Student: The target is an N-acetyltransferase from Yersiniaceae, or possibly one domain of it: MGRLFFGGSPLFTAPTAKPRDNPGRGTPQWAFTPRSQAMLRKMSEPEFAPWAQLFLADYAEDLRANYGFDALRAQAEAQQALQAVLPHGVETERQVLLVIESRHEVVGYLWYQRNEANAFIMDFLVLPPFRGAGHGRRALAELEAALAGEGIHELRLRVAADNPRARQLYEACDFQVTGYNMNKRF

The starting design is a 66-residue minibinder: MKEKLLSLLENYDNFALIAESGKAYIGSDGKFFESKSDKEVDIDDVAEEALKEDFKVAFFDKKYRL

Predicted starting complex, target first:
Amino acid sequence: MGRLFFGGSPLFTAPTAKPRDNPGRGTPQWAFTPRSQAMLRKMSEPEFAPWAQLFLADYAEDLRANYGFDALRAQAEAQQALQAVLPHGVETERQVLLVIESRHEVVGYLWYQRNEANAFIMDFLVLPPFRGAGHGRRALAELEAALAGEGIHELRLRVAADNPRARQLYEACDFQVTGYNMNKRF
Amino acid sequence: MKEKLLSLLENYDNFALIAESGKAYIGSDGKFFESKSDKEVDIDDVAEEALKEDFKVAFFDKKYRL
Repeated sequence: MGRLFFGGSPLFTAPTAKPRDNPGRGTPQWAFTPRSQAMLRKMSEPEFAPWAQLFLADYAEDLRANYGFDALRAQAEAQQALQAVLPHGVETERQVLLVIESRHEVVGYLWYQRNEANAFIMDFLVLPPFRGAGHGRRALAELEAALAGEGIHELRLRVAADNPRARQLYEACDFQVTGYNMNKRF
Repeated sequence: MKEKLLSLLENYDNFALIAESGKAYIGSDGKFFESKSDKEVDIDDVAEEALKEDFKVAFFDKKYRL
């Protein structure tokens, strides 16, 4: 016994990283700027299920497309994985779920994990009707400012190789590639 | 087992280990955390549990769209 399963096949991965610090502090209150200037706010409890449905649909489709799962298995695997990372939904420790708003409309979502000395973007979505209007760049700038105010100066993420639009945004925001994960099926 | 877990931490910033029993660990920034409590767990303890039952590895970041 004692096996580790991947979801059926080799997976695409984020780069490695690793310093260690003990922050030793409680969850900071998110103190966003006044609403007239801010795009980011904490996701409310009622907003979690609708967001999770969007996230799970994308994740289950990736499992189907990349690992050959049937639809029911892909959905079950995705649900189990999300529950493992967000066992308390919007109240989960170190998981920060944000809504991106513009002009009183939800235009997207930003989920990051807070580590001792960095943050990792888990999900970042601008809804299709609102793409190409600079919302992603502004949301990132706001997030960076908030993290810097808390003493966090490293933001990490992974972008899929087939997503050049996201890569261009991140490069324009001064993200740098730290490595590649590659596989070969035979 | 411990060598496999070290390799996961070295190569992946975030992942989950999920057992059929519902036991789960989060690999994050070179450390393991117990899913529900978010308490840091020693890799030796994770390795011991992974010898008792099978864990699936889940990753969360293949395609994000902007």

Where does it sit?

Tutor: Binder Phe60 lies among target Phe55, Tyr59, Ala81, Val85 and Met122, and binder Ile18 rests against target Gln80, Ala81 and Ala84. Salt bridges reach target residues including Asp62, Arg94, Arg156 and Arg158. All structures and outcomes here are predicted, not measured.

Student: I'll call the best design so far the parent. In L17Q+D29R, binder Leu17 has no steady target contact to lose, while binder Asp29 touches target Asn115, hydrogen-bonds to Asn118 and pairs with Arg156. Is this variant predicted to bind more strongly or more weakly?

Tutor: Far more weakly, so the parent stays. The binder cannot be placed reliably. Arginine may repel target Arg156, or glutamine may destabilize the binder's first strand, but their effects can't be separated.

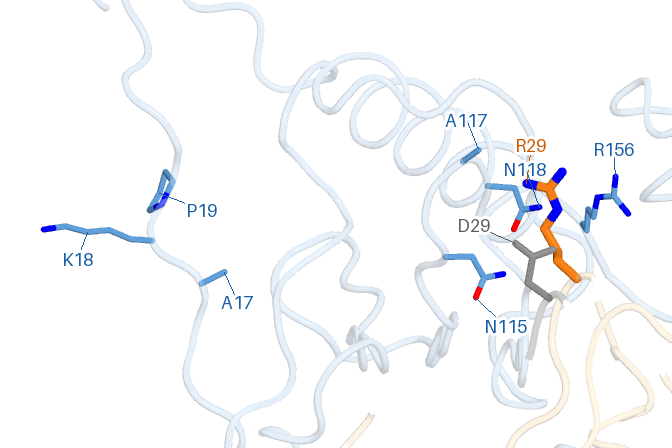
D29R near target Asn115, Asn118 and Arg156, with the old side chain gray, the new one orange and target residues blue. Only one of the repeated predictions is pictured each time, with dashes for its possible hydrogen bonds; the description keeps to bonds found in a majority of the models.

Student: If I introduce F60S, replacing the ring that lies among target Phe55, Tyr59 and their neighbors, does predicted binding go down?

Tutor: Yes, it drops, and Phe60 stays. The binder shifts, leaving serine grazing target Phe6 and Gly7, and loses its bonds to target Asp62 and Arg165. The ring probably anchors it in a hydrophobic pocket that a small polar residue cannot fill.

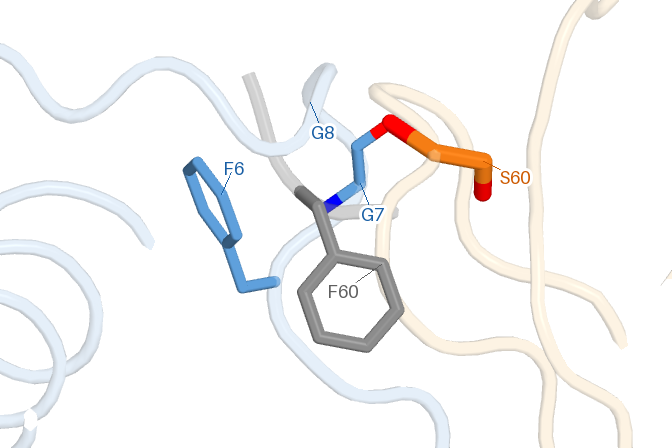
F60S near target Phe6, Gly7 and Gly8, with the old binder laid onto the variant's pose.

Student: Binder Phe33 rests on target Arg94. Binder Leu66 touches target Val126 and Leu169, and its backbone hydrogen-bonds to Arg165. Is F33I+L66Q expected to make the binder less sticky?

Tutor: No, it is predicted to be stickier, and becomes the parent. Ile33 only brushes target Arg94, and Gln66 keeps just the backbone bond. Elsewhere, binder Asp13 gains contact with target Arg156, and binder Phe60 with target Trp111. The contacts don't clearly explain the gain, and neither mutation can take sole credit.

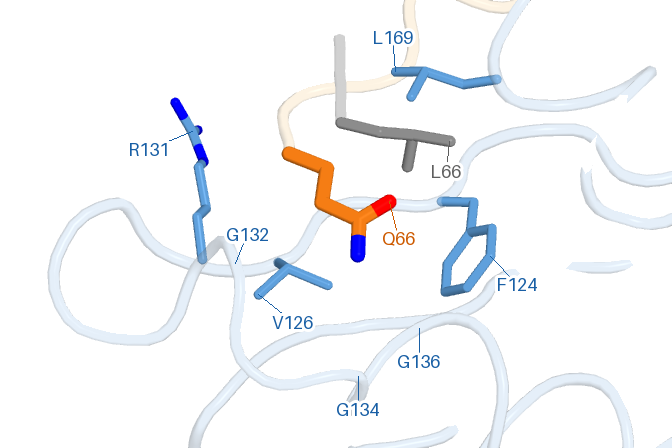
L66Q near target Val126, Arg131 and Leu169.

Student: Binder Asp38, on a strand, forms a salt bridge with target Arg94 but also lies against the like-charged Glu93. Does D38K tighten or loosen the modelled complex?

Tutor: It loosens the modelled complex greatly, so Asp38 stays. Lysine touches target His88 and Glu93, and the bridge is gone. Losing that pairing with no bond to replace it may be the cost.

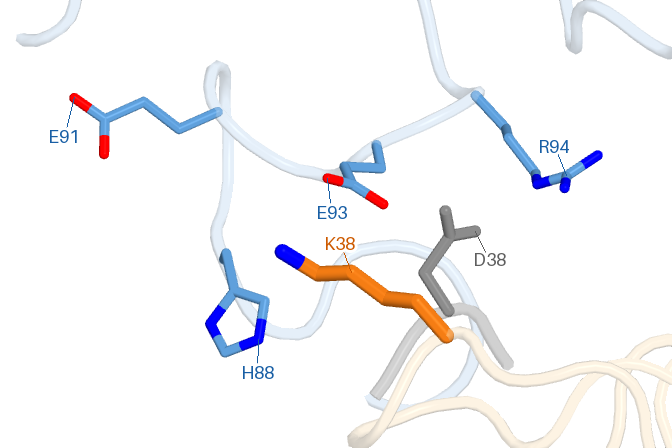
D38K near target His88, Glu93 and Arg94.

Student: Binder Lys63 pairs with target Asp62, and binder Gln66 has its backbone bond to target Arg165. Would you keep K63E+Q66L or drop it?

Tutor: Drop it; predicted binding suffers. Glu63 puts a negative charge beside target Asp62, while Leu66 touches target Phe124 and Val126. Turning attraction into repulsion is a plausible cause, though this variant doesn't isolate it.

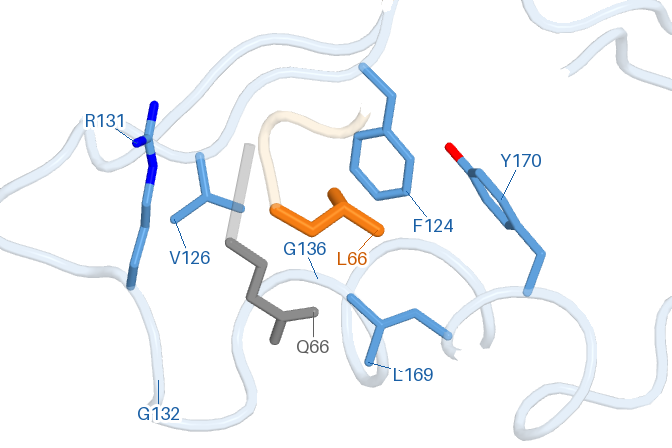
Q66L near target Phe124 and Val126.

Student: Binder Asn14 hydrogen-bonds to target Gln113 and touches Phe120, and binder Gln66 still bonds to target Arg165. Say what N14P+Q66Y does to the interaction.

Tutor: It is predicted to loosen it sharply, so the parent stands. Pro14 keeps target Phe120 but loses the hydrogen bond, and Tyr66 reaches target Val126, Arg131 and Arg165. Binder Asp13 loses its packing against target Phe120 and Arg156, so proline may distort that loop, although tyrosine could share the blame.

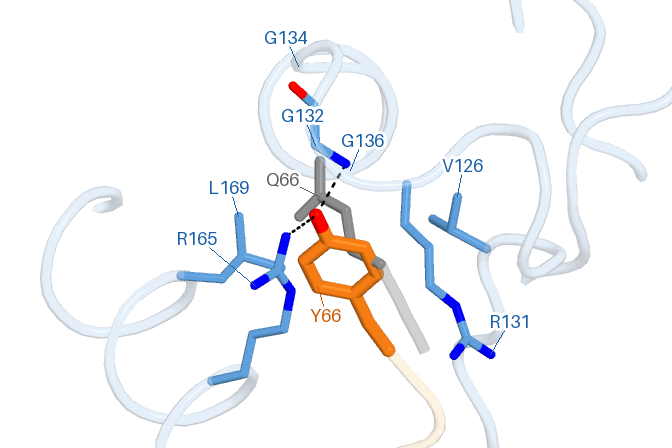
Q66Y near target Val126, Arg131 and Arg165.

Student: N14F alone replaces that same asparagine beside target Gln113 and Phe120. Is the prediction a stronger binder than the parent, or a weaker one?

Tutor: A stronger one, and it becomes the parent. Phe14 lies against target Val85, Gln113, Phe120 and Met122. Burying a ring on this largely nonpolar patch probably outweighs the hydrogen bonds lost here and elsewhere.

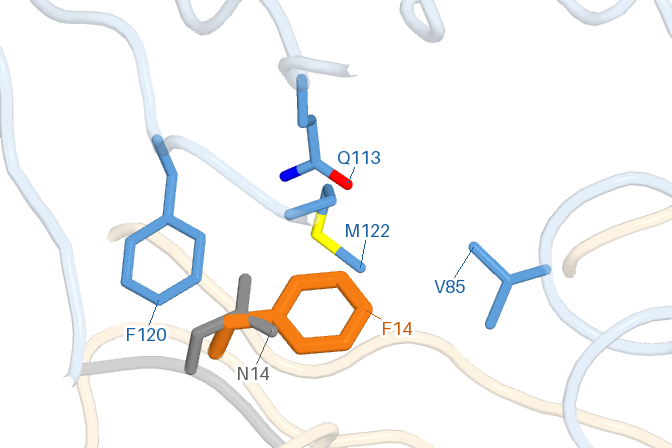
N14F near target Val85, Gln113, Phe120 and Met122.

Student: Binder Glu20, in a loop, only grazes target Gln80. If I introduce E20N, does computed binding go down?

Tutor: No, it holds steady, and the parent is retained. Asn20 grazes the same residue, so this position probably contributes little with either side chain.

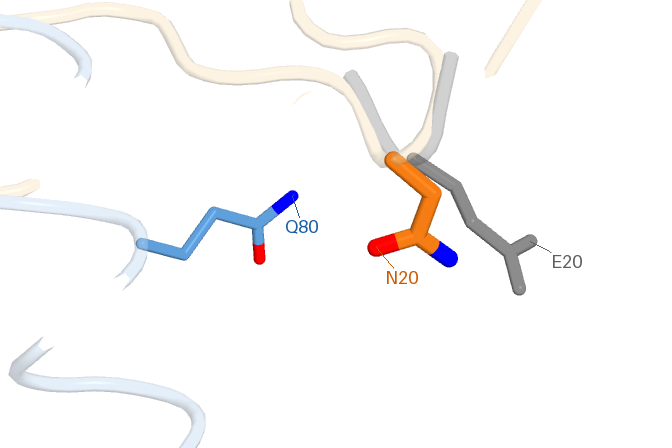
E20N near target Gln80.

Student: Binder Gly30 sits in a loop with no lasting target contact. Is G30A expected to make the binder less sticky?

Tutor: No, it is predicted to be about equally sticky, so Gly30 stays. Alanine finds no steady partner either, and the loop seems to tolerate its methyl group.

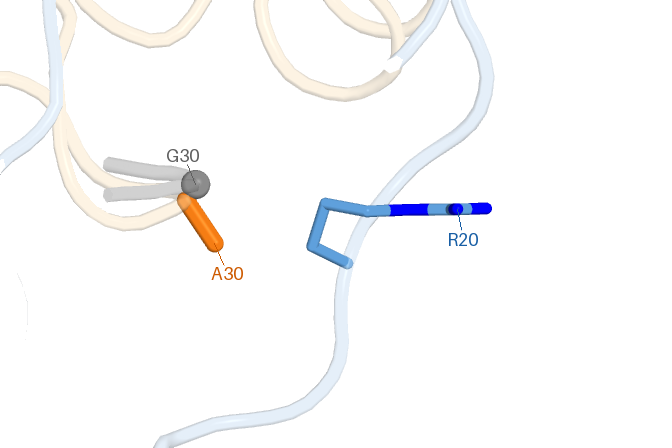
G30A near target Arg20.

Student: In the binder's first helix, Lys4 brushes target Phe12, Thr13 and Ala14, while binder Glu10 has no regular target contact. Does K4I+E10V tighten or loosen the modelled complex?

Tutor: It loosens it in the model, and neither mutation is kept. Ile4 touches target Leu4, and Val10 stays out of steady contact. That doesn't explain the loss. Perhaps two beta-branched residues suit the helix less well than lysine and glutamate.

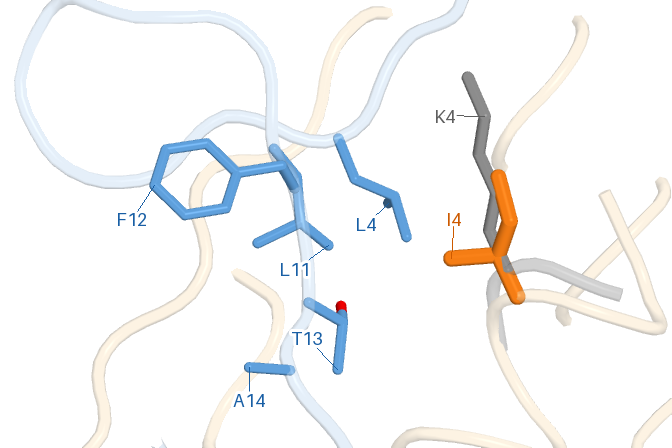
K4I near target Leu4, Phe12, Thr13 and Ala14.

Student: Binder Lys62, in the C-terminal loop, rests against target Asp123. Would you keep K62A or drop it?

Tutor: Keep it as the new parent; predicted binding improves. Ala62 nestles against target Ile121, Leu157 and Tyr170, and its backbone hydrogen-bonds to that of target Arg158. Binder Phe59 and Lys63 gain hydrogen bonds to target Tyr59 and Asp58, respectively. The small side chain probably lets the whole loop settle closer.

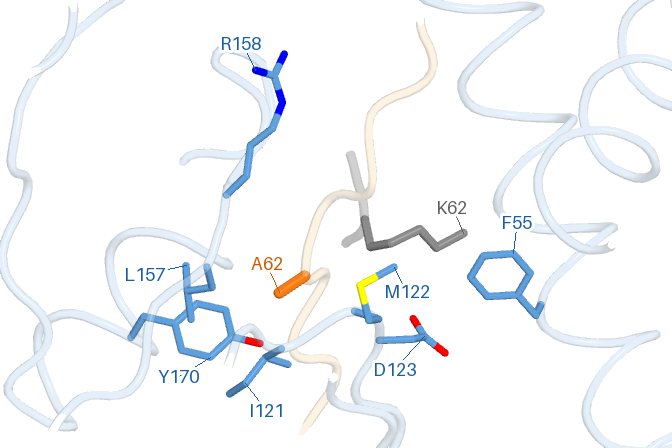
K62A near target Ile121, Asp123, Leu157, Arg158 and Tyr170.

Student: Binder Asn11 hydrogen-bonds to the backbone of target Ala14 and Thr16, and touches Pro15. Say what N11S does to the interaction.

Tutor: Nothing notable; the predicted interaction holds, and the parent stays. Ser11 gives up those contacts and merely skims target Asn181. They may be worth little on balance, since water can satisfy the same polar groups.

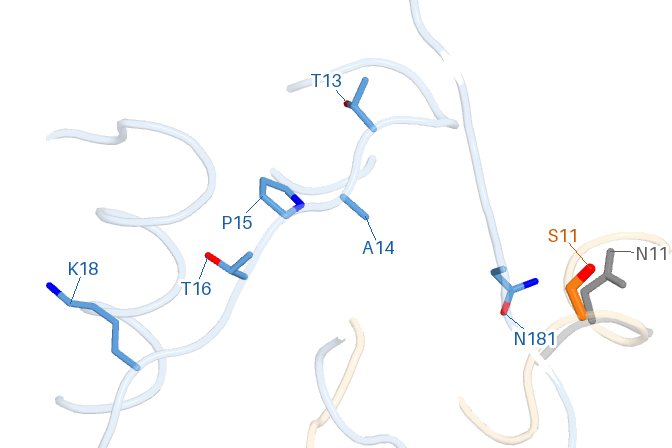
N11S near target Ala14, Pro15, Thr16 and Asn181.

Student: Binder Lys36 hydrogen-bonds through its backbone to target His88. Is K36Y predicted to be a stronger binder or a weaker one?

Tutor: Neither; it is about equivalent and isn't carried forward. Tyr36 keeps that bond, adds one to target Gln83 and touches target Pro87. Binder Lys31 loses its salt bridge to target Glu116, which may offset the gains.

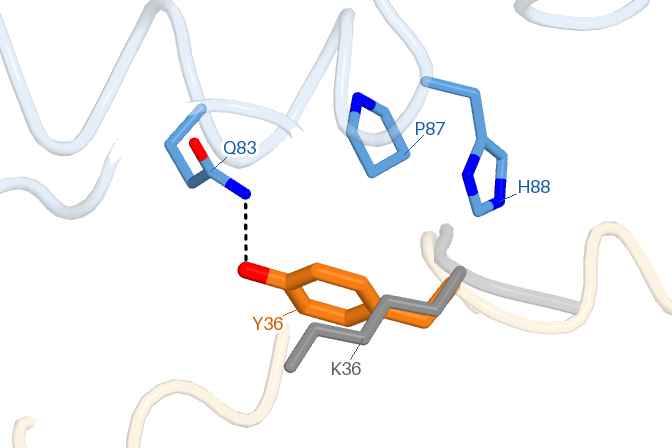
K36Y near target Gln83, Pro87 and His88.

Student: Binder Ala62 sits against target Ile121, Leu157 and Tyr170. If I introduce A62W, does predicted binding go down?

Tutor: Yes, it drops, so alanine stays. Trp62 touches target Ile121, Asp123, Phe124 and Tyr170 but loses the backbone bond to target Arg158. Binder Phe59 and Phe60 also lose contacts with target Tyr59. Like lysine, tryptophan is probably too large for the loop to seat closely.

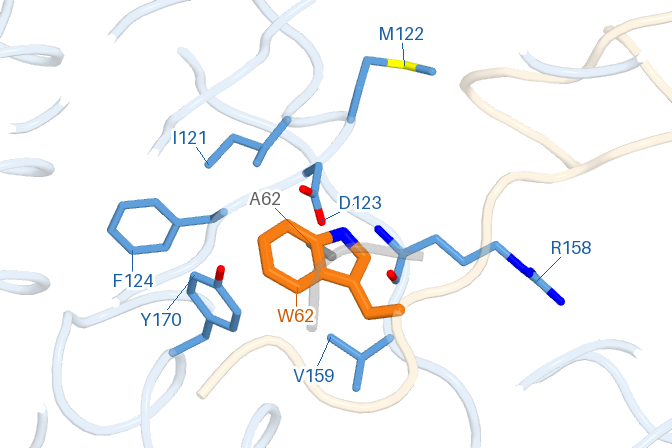
A62W near target Ile121, Asp123, Phe124 and Tyr170.

Student: Binder Asp38 still pairs with target Arg94, next to Glu93. Is D38R expected to make the binder less sticky?

Tutor: No, it is predicted to be about as sticky, and the parent stays. Arg38 loses the bridge but touches target His88, Thr92 and Glu93, and hydrogen-bonds to the Glu93 backbone. That may compensate in a way lysine doesn't, though the parents differ too. Positive charge alone doesn't explain the D38K result.

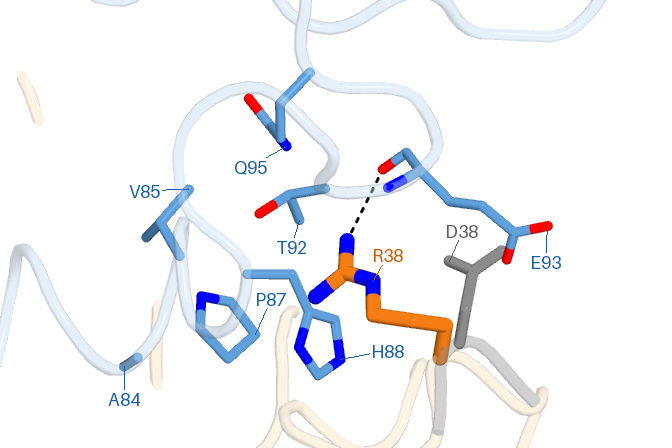
D38R near target His88, Thr92 and Glu93.

Student: Binder Asp61 forms a salt bridge with target Arg158, touches Ala160 and lies near the like-charged target Asp62. Does D61Y tighten or loosen the modelled complex?

Tutor: Neither; modelled binding is essentially unchanged, and Asp61 stays. Tyr61 hydrogen-bonds to target Arg158 and lies along it, Val159 and Ala160. Added packing and relief from repulsion plausibly balance the lost bridge.

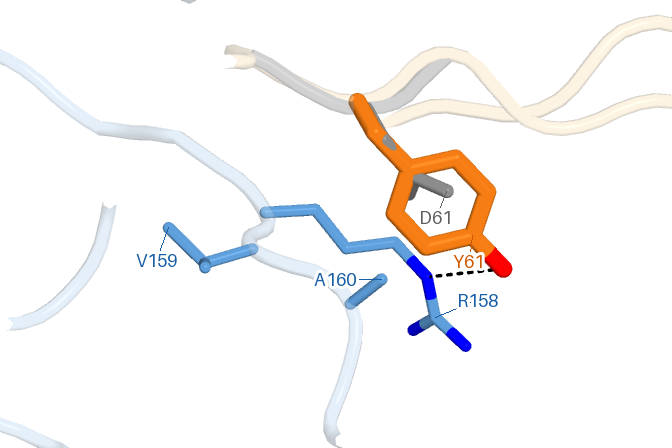
D61Y near target Arg158, Val159 and Ala160.

Student: Which design is best overall?

Tutor: The one carrying N14F+F33I+K62A+L66Q. It is predicted to bind far better than the starting design, with a confidently modelled interface. Its sequence is: MKEKLLSLLENYDFFALIAESGKAYIGSDGKFIESKSDKEVDIDDVAEEALKEDFKVAFFDAKYRQ

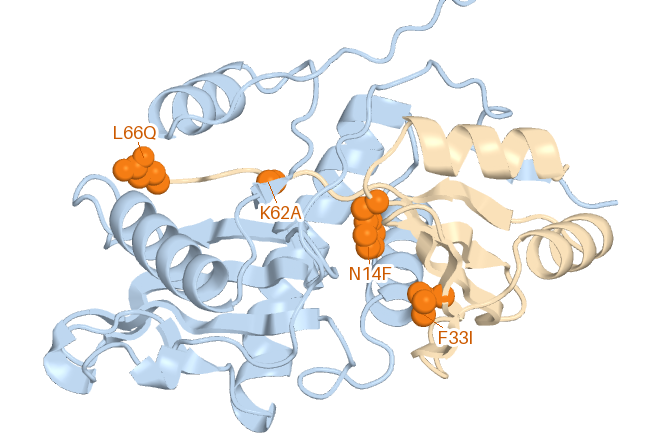
The whole final complex, with the target pale blue, the binder pale orange and side chains that differ from the start as orange spheres.

Student: So what does this target want from a binder?

Tutor: The predictions favor phenylalanine at binder positions 60 and 14, the first in the pocket around target Phe55, Tyr59 and Trp111, the second against target Val85, Phe120 and Met122. At binder position 62 they favor something as small as alanine, which seems to let the backbone pair with target Arg158. Binder Ile33 and Gln66 are supported only as a pair.

They also favor keeping binder Lys63 opposite target Asp62, along with binder Leu17, Asp29, Lys4 and Glu10, and avoiding proline at position 14, though that evidence comes from double mutations. Binder position 38 accepts aspartate or arginine, and position 61 aspartate or tyrosine, so a salt bridge appears replaceable when other contacts make up for it. The mutations tried at binder positions 11, 20, 30 and 36 make little difference. The clearest things to avoid are a small polar residue at binder position 60, bulk at 62 and lysine at 38.